Client: My target is a Tetrasphaera protein containing a peptidase S33 tripeptidyl aminopeptidase-like C-terminal domain: MSIGAASRLATQPSAVVDISGGNDTTPADAAELTSPLLLIGSANDSSTPMTRLREIEKAATNASSVTVREVPGDAHASAIFDGPSGESVLNDIVSFLDEHAAAN

My starting nanobody, numbered sequentially along the chain, is: EVQLVESGGGLVQAGGSLRLSCAASGFTSTYRITYWYRQAPGKEREWVAAITNGGKTYYADSVKGRFTISRDNSKNTVYLQMNSLKPEDTAVYYCNVIDFEGFLLITQYWGQGTQVTVSS

Co-folded model of the target and the binder:
Amino acid sequence: MSIGAASRLATQPSAVVDISGGNDTTPADAAELTSPLLLIGSANDSSTPMTRLREIEKAATNASSVTVREVPGDAHASAIFDGPSGESVLNDIVSFLDEHAAAN
Amino acid sequence: EVQLVESGGGLVQAGGSLRLSCAASGFTSTYRITYWYRQAPGKEREWVAAITNGGKTYYADSVKGRFTISRDNSKNTVYLQMNSLKPEDTAVYYCNVIDFEGFLLITQYWGQGTQVTVSS
């Protein structure tokens, strides 16, 4: 599922985390999202460059917040979780969800 | 319908062991990260252990060397083996699953919790 698919759901998620994503995402798709957005990517990821994540960030003008987390290295997608930044990224996701999705 | 069911909690003397289980059903996605959290009375809920879809494990400093998170894919169940239990481990323990479709978080799910009480 892409950011575009999530934005078109009848009830958008209370928070969205996109990891090395945006391969199928257009600026128009990002503009439709109204949920808080956390974008996570690697500085040297050749599959999804950080410049693409920054374009998504810029286009997400209707999101209630947008945060970009850049980690060192070239890990792509789920490989980030298994690499040297894995623990810190998992903590960032938990903190983000606690702030926006799970706070009671 | 997605469901998470924790079990294995109980009363144990300090130095003892318990194994918690988090049985999952109803997931159709291909990537999940499972956490164990705990919440003691009057305290904020805190992260304890995590296991990624690839099997990489992470632990809070307060439990390293004593707790082990593991997964049995044939039963769709994640375990928390808790050894050398201390009274400060007393809490309600929650299973939390972060569910992804592709590279986008779909949602997260919480179980109802299971009580662990460690007596001195």

Where does it sit?

Consultant: CDR1 and CDR2 cover the target's helical surface around F81, D82 and L90, while CDR3 pairs with its strand at V17 and I19. Structures and outcomes here are all computed, with each effect coming from a comparison of predicted interfaces. Every trial is judged against the parent, the best design so far.

Client: Trial 1 combines I33W, Y58F, I98L and F100A. On the target, I33 touches F81 and L90, I98 touches L97, and F100 touches I19. Y58 hydrogen-bonds to the F81 backbone and lies against G86, E87 and L90.

Consultant: The calculation strongly disfavors it, and no reliable pose emerges. Tryptophan may crowd one hydrophobic contact while alanine empties another, but the causes can't be separated.

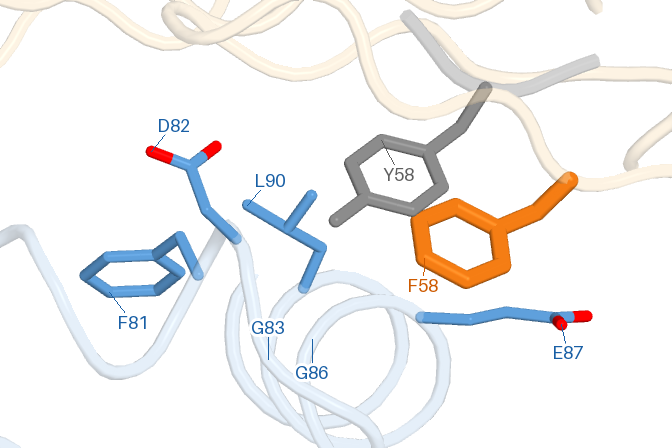
Y58F near target F81, E87 and L90, with the old side chain gray, the new one orange and target residues blue. In every panel, a dashed line is a polar contact in that particular model; the text goes by what most predictions agree on, which may be fewer bonds.

Client: Trial 2 is Y31M, Y58N, I98W and L105Y. Besides those contacts at 58 and 98, Y31 meets the target's S78 and F81, and L105 pairs backbones with its V17 while touching V17 and L97.

Consultant: The predicted effect is very negative. The placement is uncertain, so I can only suspect excess bulk near target L97, or the missing ring at binder position 58.

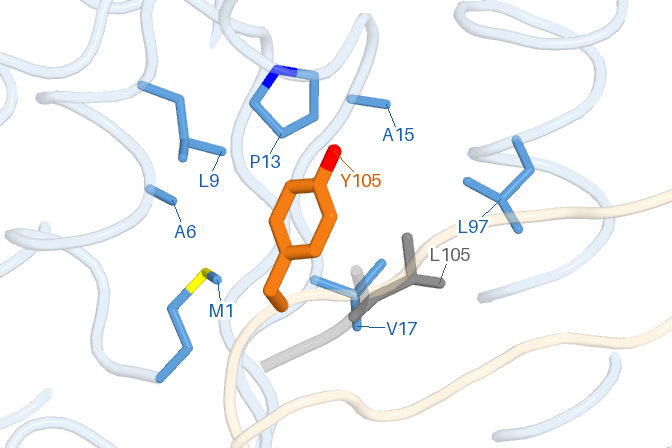
L105Y, overlaid on the parent's pose, near target V17 and L97.

Client: Trial 3 makes Y31K, F103L, L105G and Q108D. F103 pairs backbones with target I19 and touches A77; Q108, like L105, rests on target L97.

Consultant: This is disfavored, with no trustworthy pose. Glycine removes a hydrophobic side chain and may loosen the paired strand, though any of the mutations could contribute.

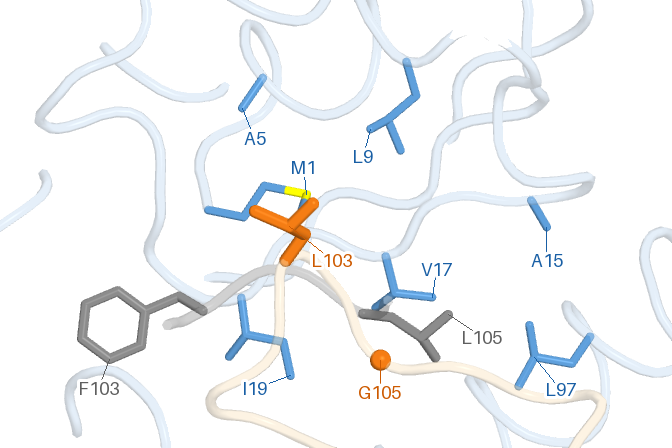
F103L and L105G, overlaid on the parent's pose, near target V17, I19 and L97.

Client: Trial 4 is Y58F alone, removing the hydroxyl that bonds to the target's F81 backbone.

Consultant: The predicted effect is neutral. The ring still covers target G86, E87 and L90, and binder W47 picks up target V94. Packing apparently suffices in this parent.

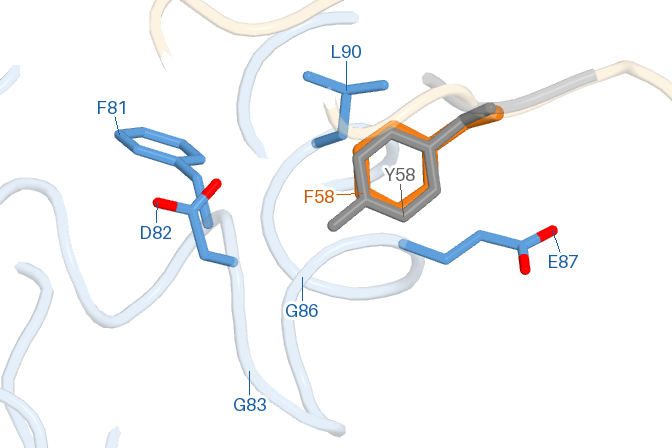
Y58F beside target F81, G86, E87 and L90.

Client: Trial 5 is T52F. This CDR2 threonine touches the target's F81 and hydrogen-bonds to its D82.

Consultant: It is heavily disfavored, and the complex has no dependable pose. Phenylalanine cannot make that bond and is probably too large for the space.

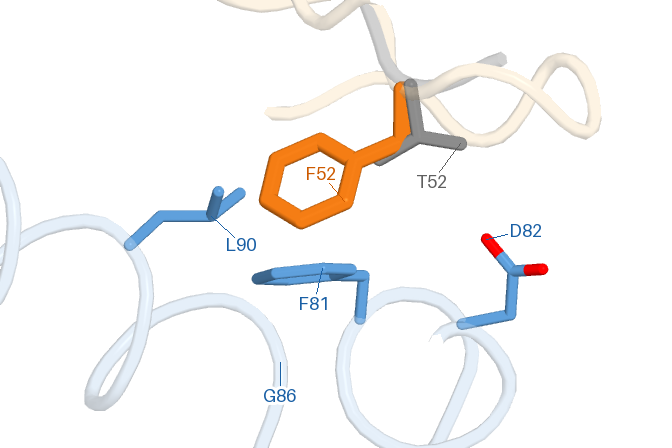
T52F, overlaid on the parent's pose, near target F81 and D82.

Client: Trial 6 tries Y31L, where the CDR1 tyrosine touches target S78 and F81.

Consultant: The calculation shows no real preference. Leucine keeps S78 and gives up F81, which binder F100 now reaches, perhaps compensating.

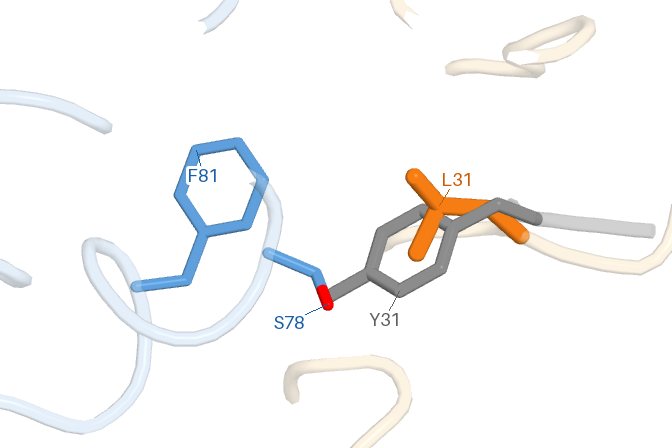
Y31L with target S78 and F81.

Client: Trial 7 brings K56F, F103P, L104I and L105N. K56 lies against target D82, L104 touches target M1, S2, I3, V16 and D18, and its two neighbors pair with the target strand.

Consultant: The predicted effect is negative, and the pose is unresolved. Proline lacks the backbone NH used in strand pairing, making it a plausible but unproven cause.

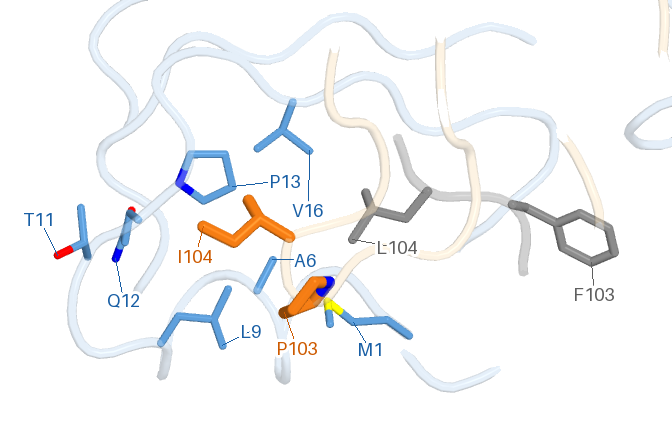
L104I and F103P, overlaid on the parent's pose, near target M1 and V16.

Client: Trial 8 is E101Y in CDR3. The glutamate touches target M1 and shares a backbone hydrogen bond with it.

Consultant: The prediction hardly moves. The backbone bond survives, while packing on M1 goes, as does binder L104's contact with target V16. This side chain seems to matter little.

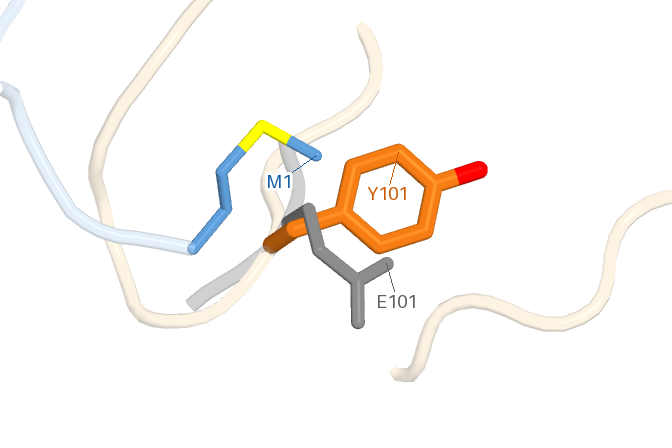
E101Y next to target M1.

Client: Trial 9 is F103R, at the residue that pairs with target I19 and touches A77.

Consultant: It is neither favored nor disfavored. Arginine keeps both contacts, packs against target I19 and H76, and hydrogen-bonds to N23, H76 and the G21 backbone. Binder W47 and F100 also reach target V94 and F81, respectively. The cost of taking polar groups out of water may cancel these additions.

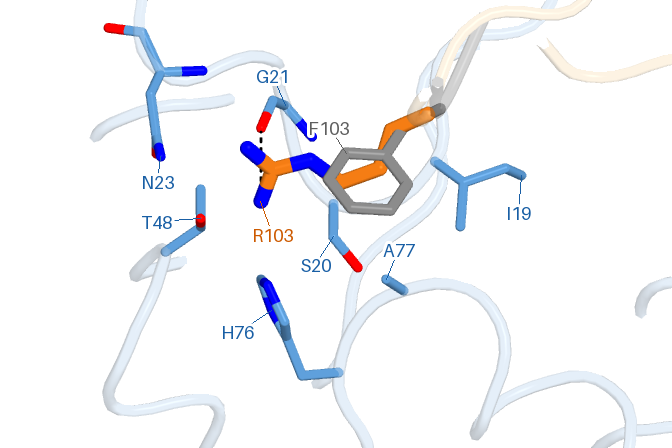
F103R among target I19, G21, N23, H76 and A77.

Client: Trial 10 joins Y31L, K56T, F103Y and L104R. On the target, the old residues touch S78 and F81, D82, I19 and A77, and the N-terminus with V16 and D18, respectively.

Consultant: The calculation favors it, so all four mutations enter the parent. T56 hydrogen-bonds to target D82, Y103 to target H76 while keeping its strand pairing, and R104 to the target's M1 backbone. L31 keeps target S78, and F100 gains target F81. Binder Y37 loses target V94, and E101 and I106 stop packing on M1. The new hydrogen bonds plausibly outweigh these losses, but no single mutation can be credited.

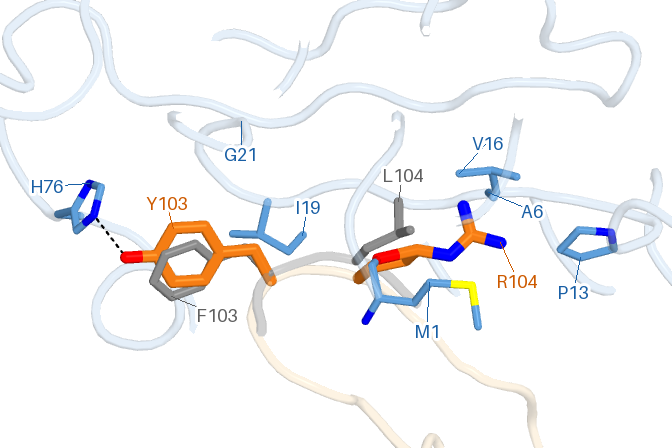
L104R and F103Y near target M1, V16, I19 and H76.

Client: Trial 11 applies I33F, T52L, Y103G and R104L. I33 touches target F81 and L90, while T52, Y103 and R104 bond to target D82, H76 and M1, respectively.

Consultant: The predicted effect is severely negative, leaving no credible pose. Removing several hydrogen-bonding side chains together is a likely reason.

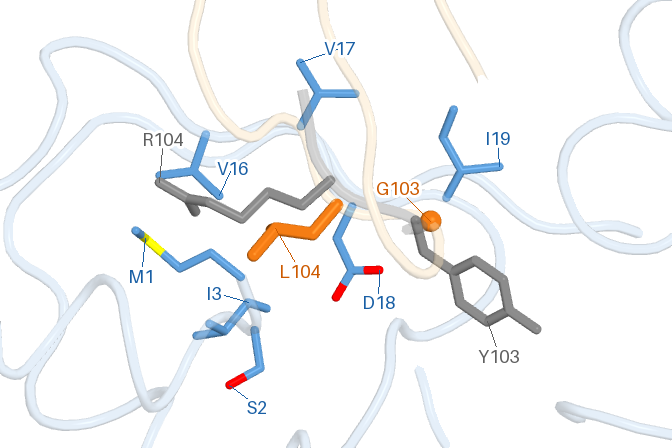
R104L and Y103G near target M1, D18 and I19.

Client: Trial 12 is L31I, G54L, G102D and R104S. L31 touches target S78, G54 grazes target D82, G102 has no lasting partner, and R104 contacts target M1, S2 and V16.

Consultant: The calculation disfavors this set. I31 keeps target S78 and L54 packs on target D82, but D102 approaches the like charge of target D24. S104 trades the arginine's contacts for a bond to the target's G22 backbone, and I106 replaces L105 in packing on target V17. Repulsion and the lost arginine may both cost something.

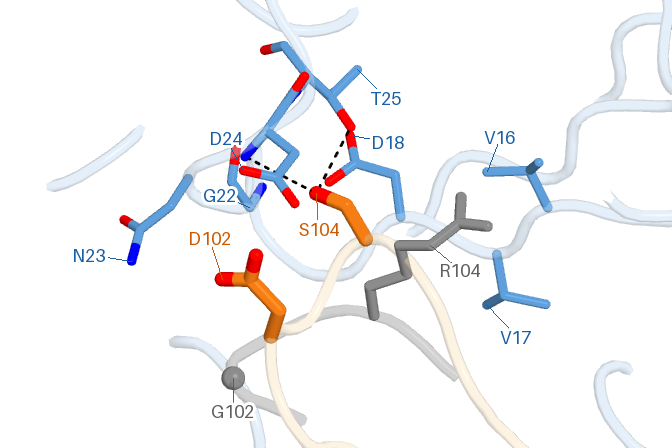
R104S and G102D near target G22 and D24.

Client: Trial 13 isolates T52L, replacing the threonine beside target F81 and D82.

Consultant: By itself it has a large negative predicted effect, with no convincing pose, and could account for trial 11. Leucine and phenylalanine both add bulk and remove the hydroxyl, so size, the D82 bond or both probably matter.

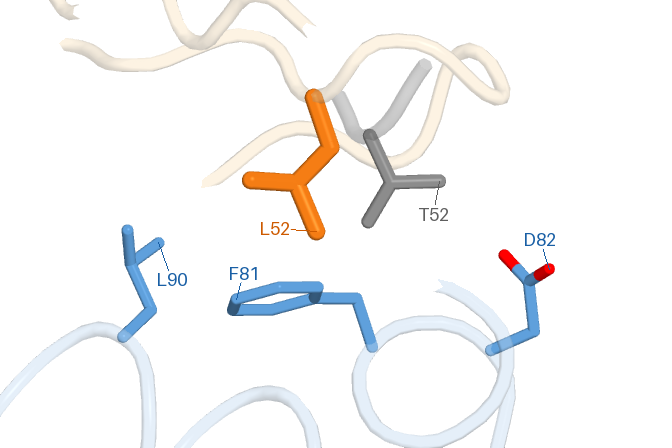
T52L beside target F81, D82 and L90.

Client: Trial 14 makes Y35D, T56D, Y59R and Y103R. Y35 bonds to the target's L90 backbone and touches its V94. T56 bonds to target D82, Y59 brushes target E87, and Y103 engages target I19, H76 and A77.

Consultant: It is sharply disfavored, and no pose is well supported. Arginine at 103 is tolerated in the starting design, so I suspect the aspartates: one faces hydrophobic V94, the other acidic D82.

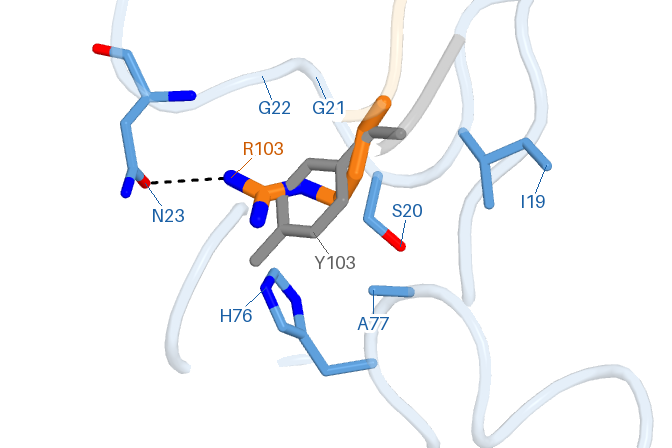
Y103R near target I19, N23, H76 and A77.

Client: Trial 15 combines I33F, Y35F, F100V and G102A. On the target, I33 touches F81 and L90, Y35 engages L90 and V94, F100 spans I19 and F81, and G102 holds nothing steadily.

Consultant: Here the predicted effect is negative, and the nanobody shifts. F33 keeps its partners, but F35 loses the backbone bond, V100 loses target F81, and A102 only skims target N23. Y103 leaves target A77 and R104 stops packing on M1 and S2, though I106 gains target V17. The lost bond and smaller side chain at 100 may loosen the fit.

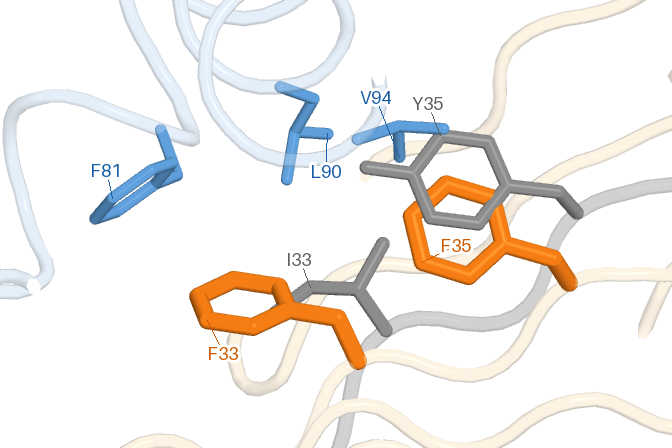
I33F and Y35F against target F81, L90 and V94.

Client: Trial 16 puts Y58F into the current parent, where the tyrosine still bonds to the target's F81 backbone and covers G86, E87 and L90.

Consultant: The calculation strongly disfavors it. The ring keeps its packing, but the bond is gone, the pose moves, and R104 stops packing on target M1. Since the same mutation is neutral in trial 4, the hydroxyl's value seems to depend on the rest of the binder; the contacts don't show why.

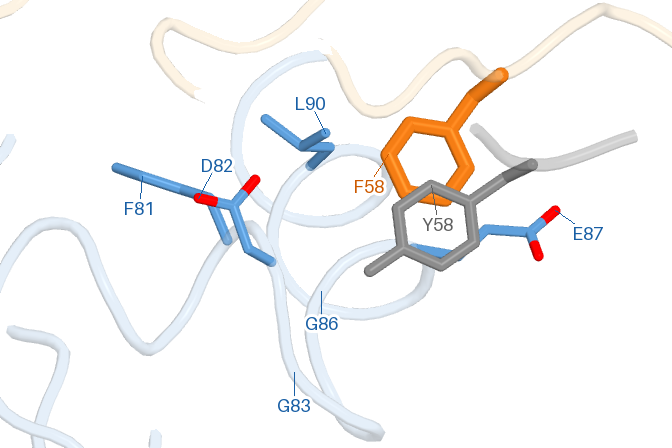
Y58F with target F81, G83, E87 and L90.

Client: Trial 17 is T107G, at a CDR3 residue with no persistent target contact.

Consultant: The predicted effect is positive, and the mutation joins the parent. Glycine makes no steady contact either, but framework Y37 regains target V94 and W47 meets target N91. A more flexible loop might let the framework settle closer, though the contacts don't establish that.

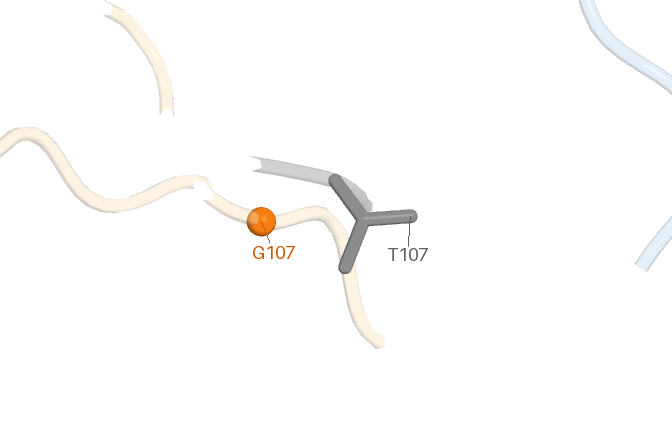
T107G, with no target residue near enough to draw.

Client: Which design comes out best overall?

Consultant: The one carrying Y31L, K56T, F103Y, L104R and T107G. It is strongly favored over the start, and its interface is predicted with confidence: EVQLVESGGGLVQAGGSLRLSCAASGFTSTLRITYWYRQAPGKEREWVAAITNGGTTYYADSVKGRFTISRDNSKNTVYLQMNSLKPEDTAVYYCNVIDFEGYRLIGQYWGQGTQVTVSS

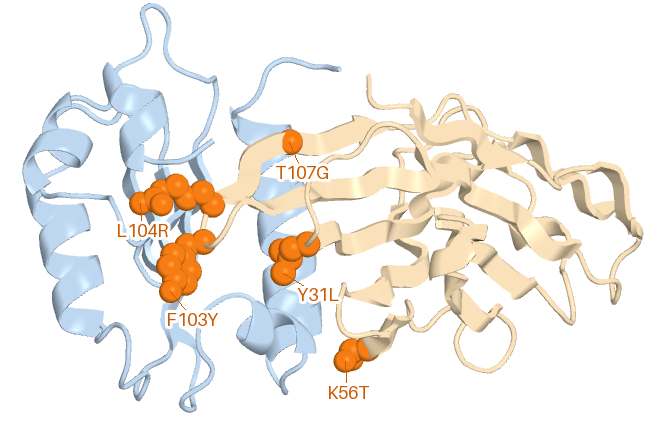
The final complex, with the target pale blue, the binder pale orange and mutated side chains as orange spheres.

Client: What does this target want from a binder?

Consultant: The predictions favor hydrophobic cover for its F81, L90 and V94, supplied by binder I33, Y35, Y37, Y58 and F100, with the hydroxyls of Y35 and Y58 bonding to the target backbone. Target D82 suits small hydroxyl side chains, with threonine especially important at binder position 52 and also present at 56.

In CDR3, they favor keeping 103 and 105 paired with target I19 and V17, with tyrosine at 103 reaching target H76 and leucine at 105. Glycine is preferred over threonine at 107. In the final model, binder R104 and R45 form salt bridges with target D18 and D98, respectively, though neither is tested alone.

The clearest things to avoid are bulky hydrophobics at binder position 52 and, in the improved design, losing the Y58 hydroxyl. More tentatively, since the evidence comes from combined mutations, avoid acids facing target D24 or D82, and proline or glycine at the binder's strand-pairing positions.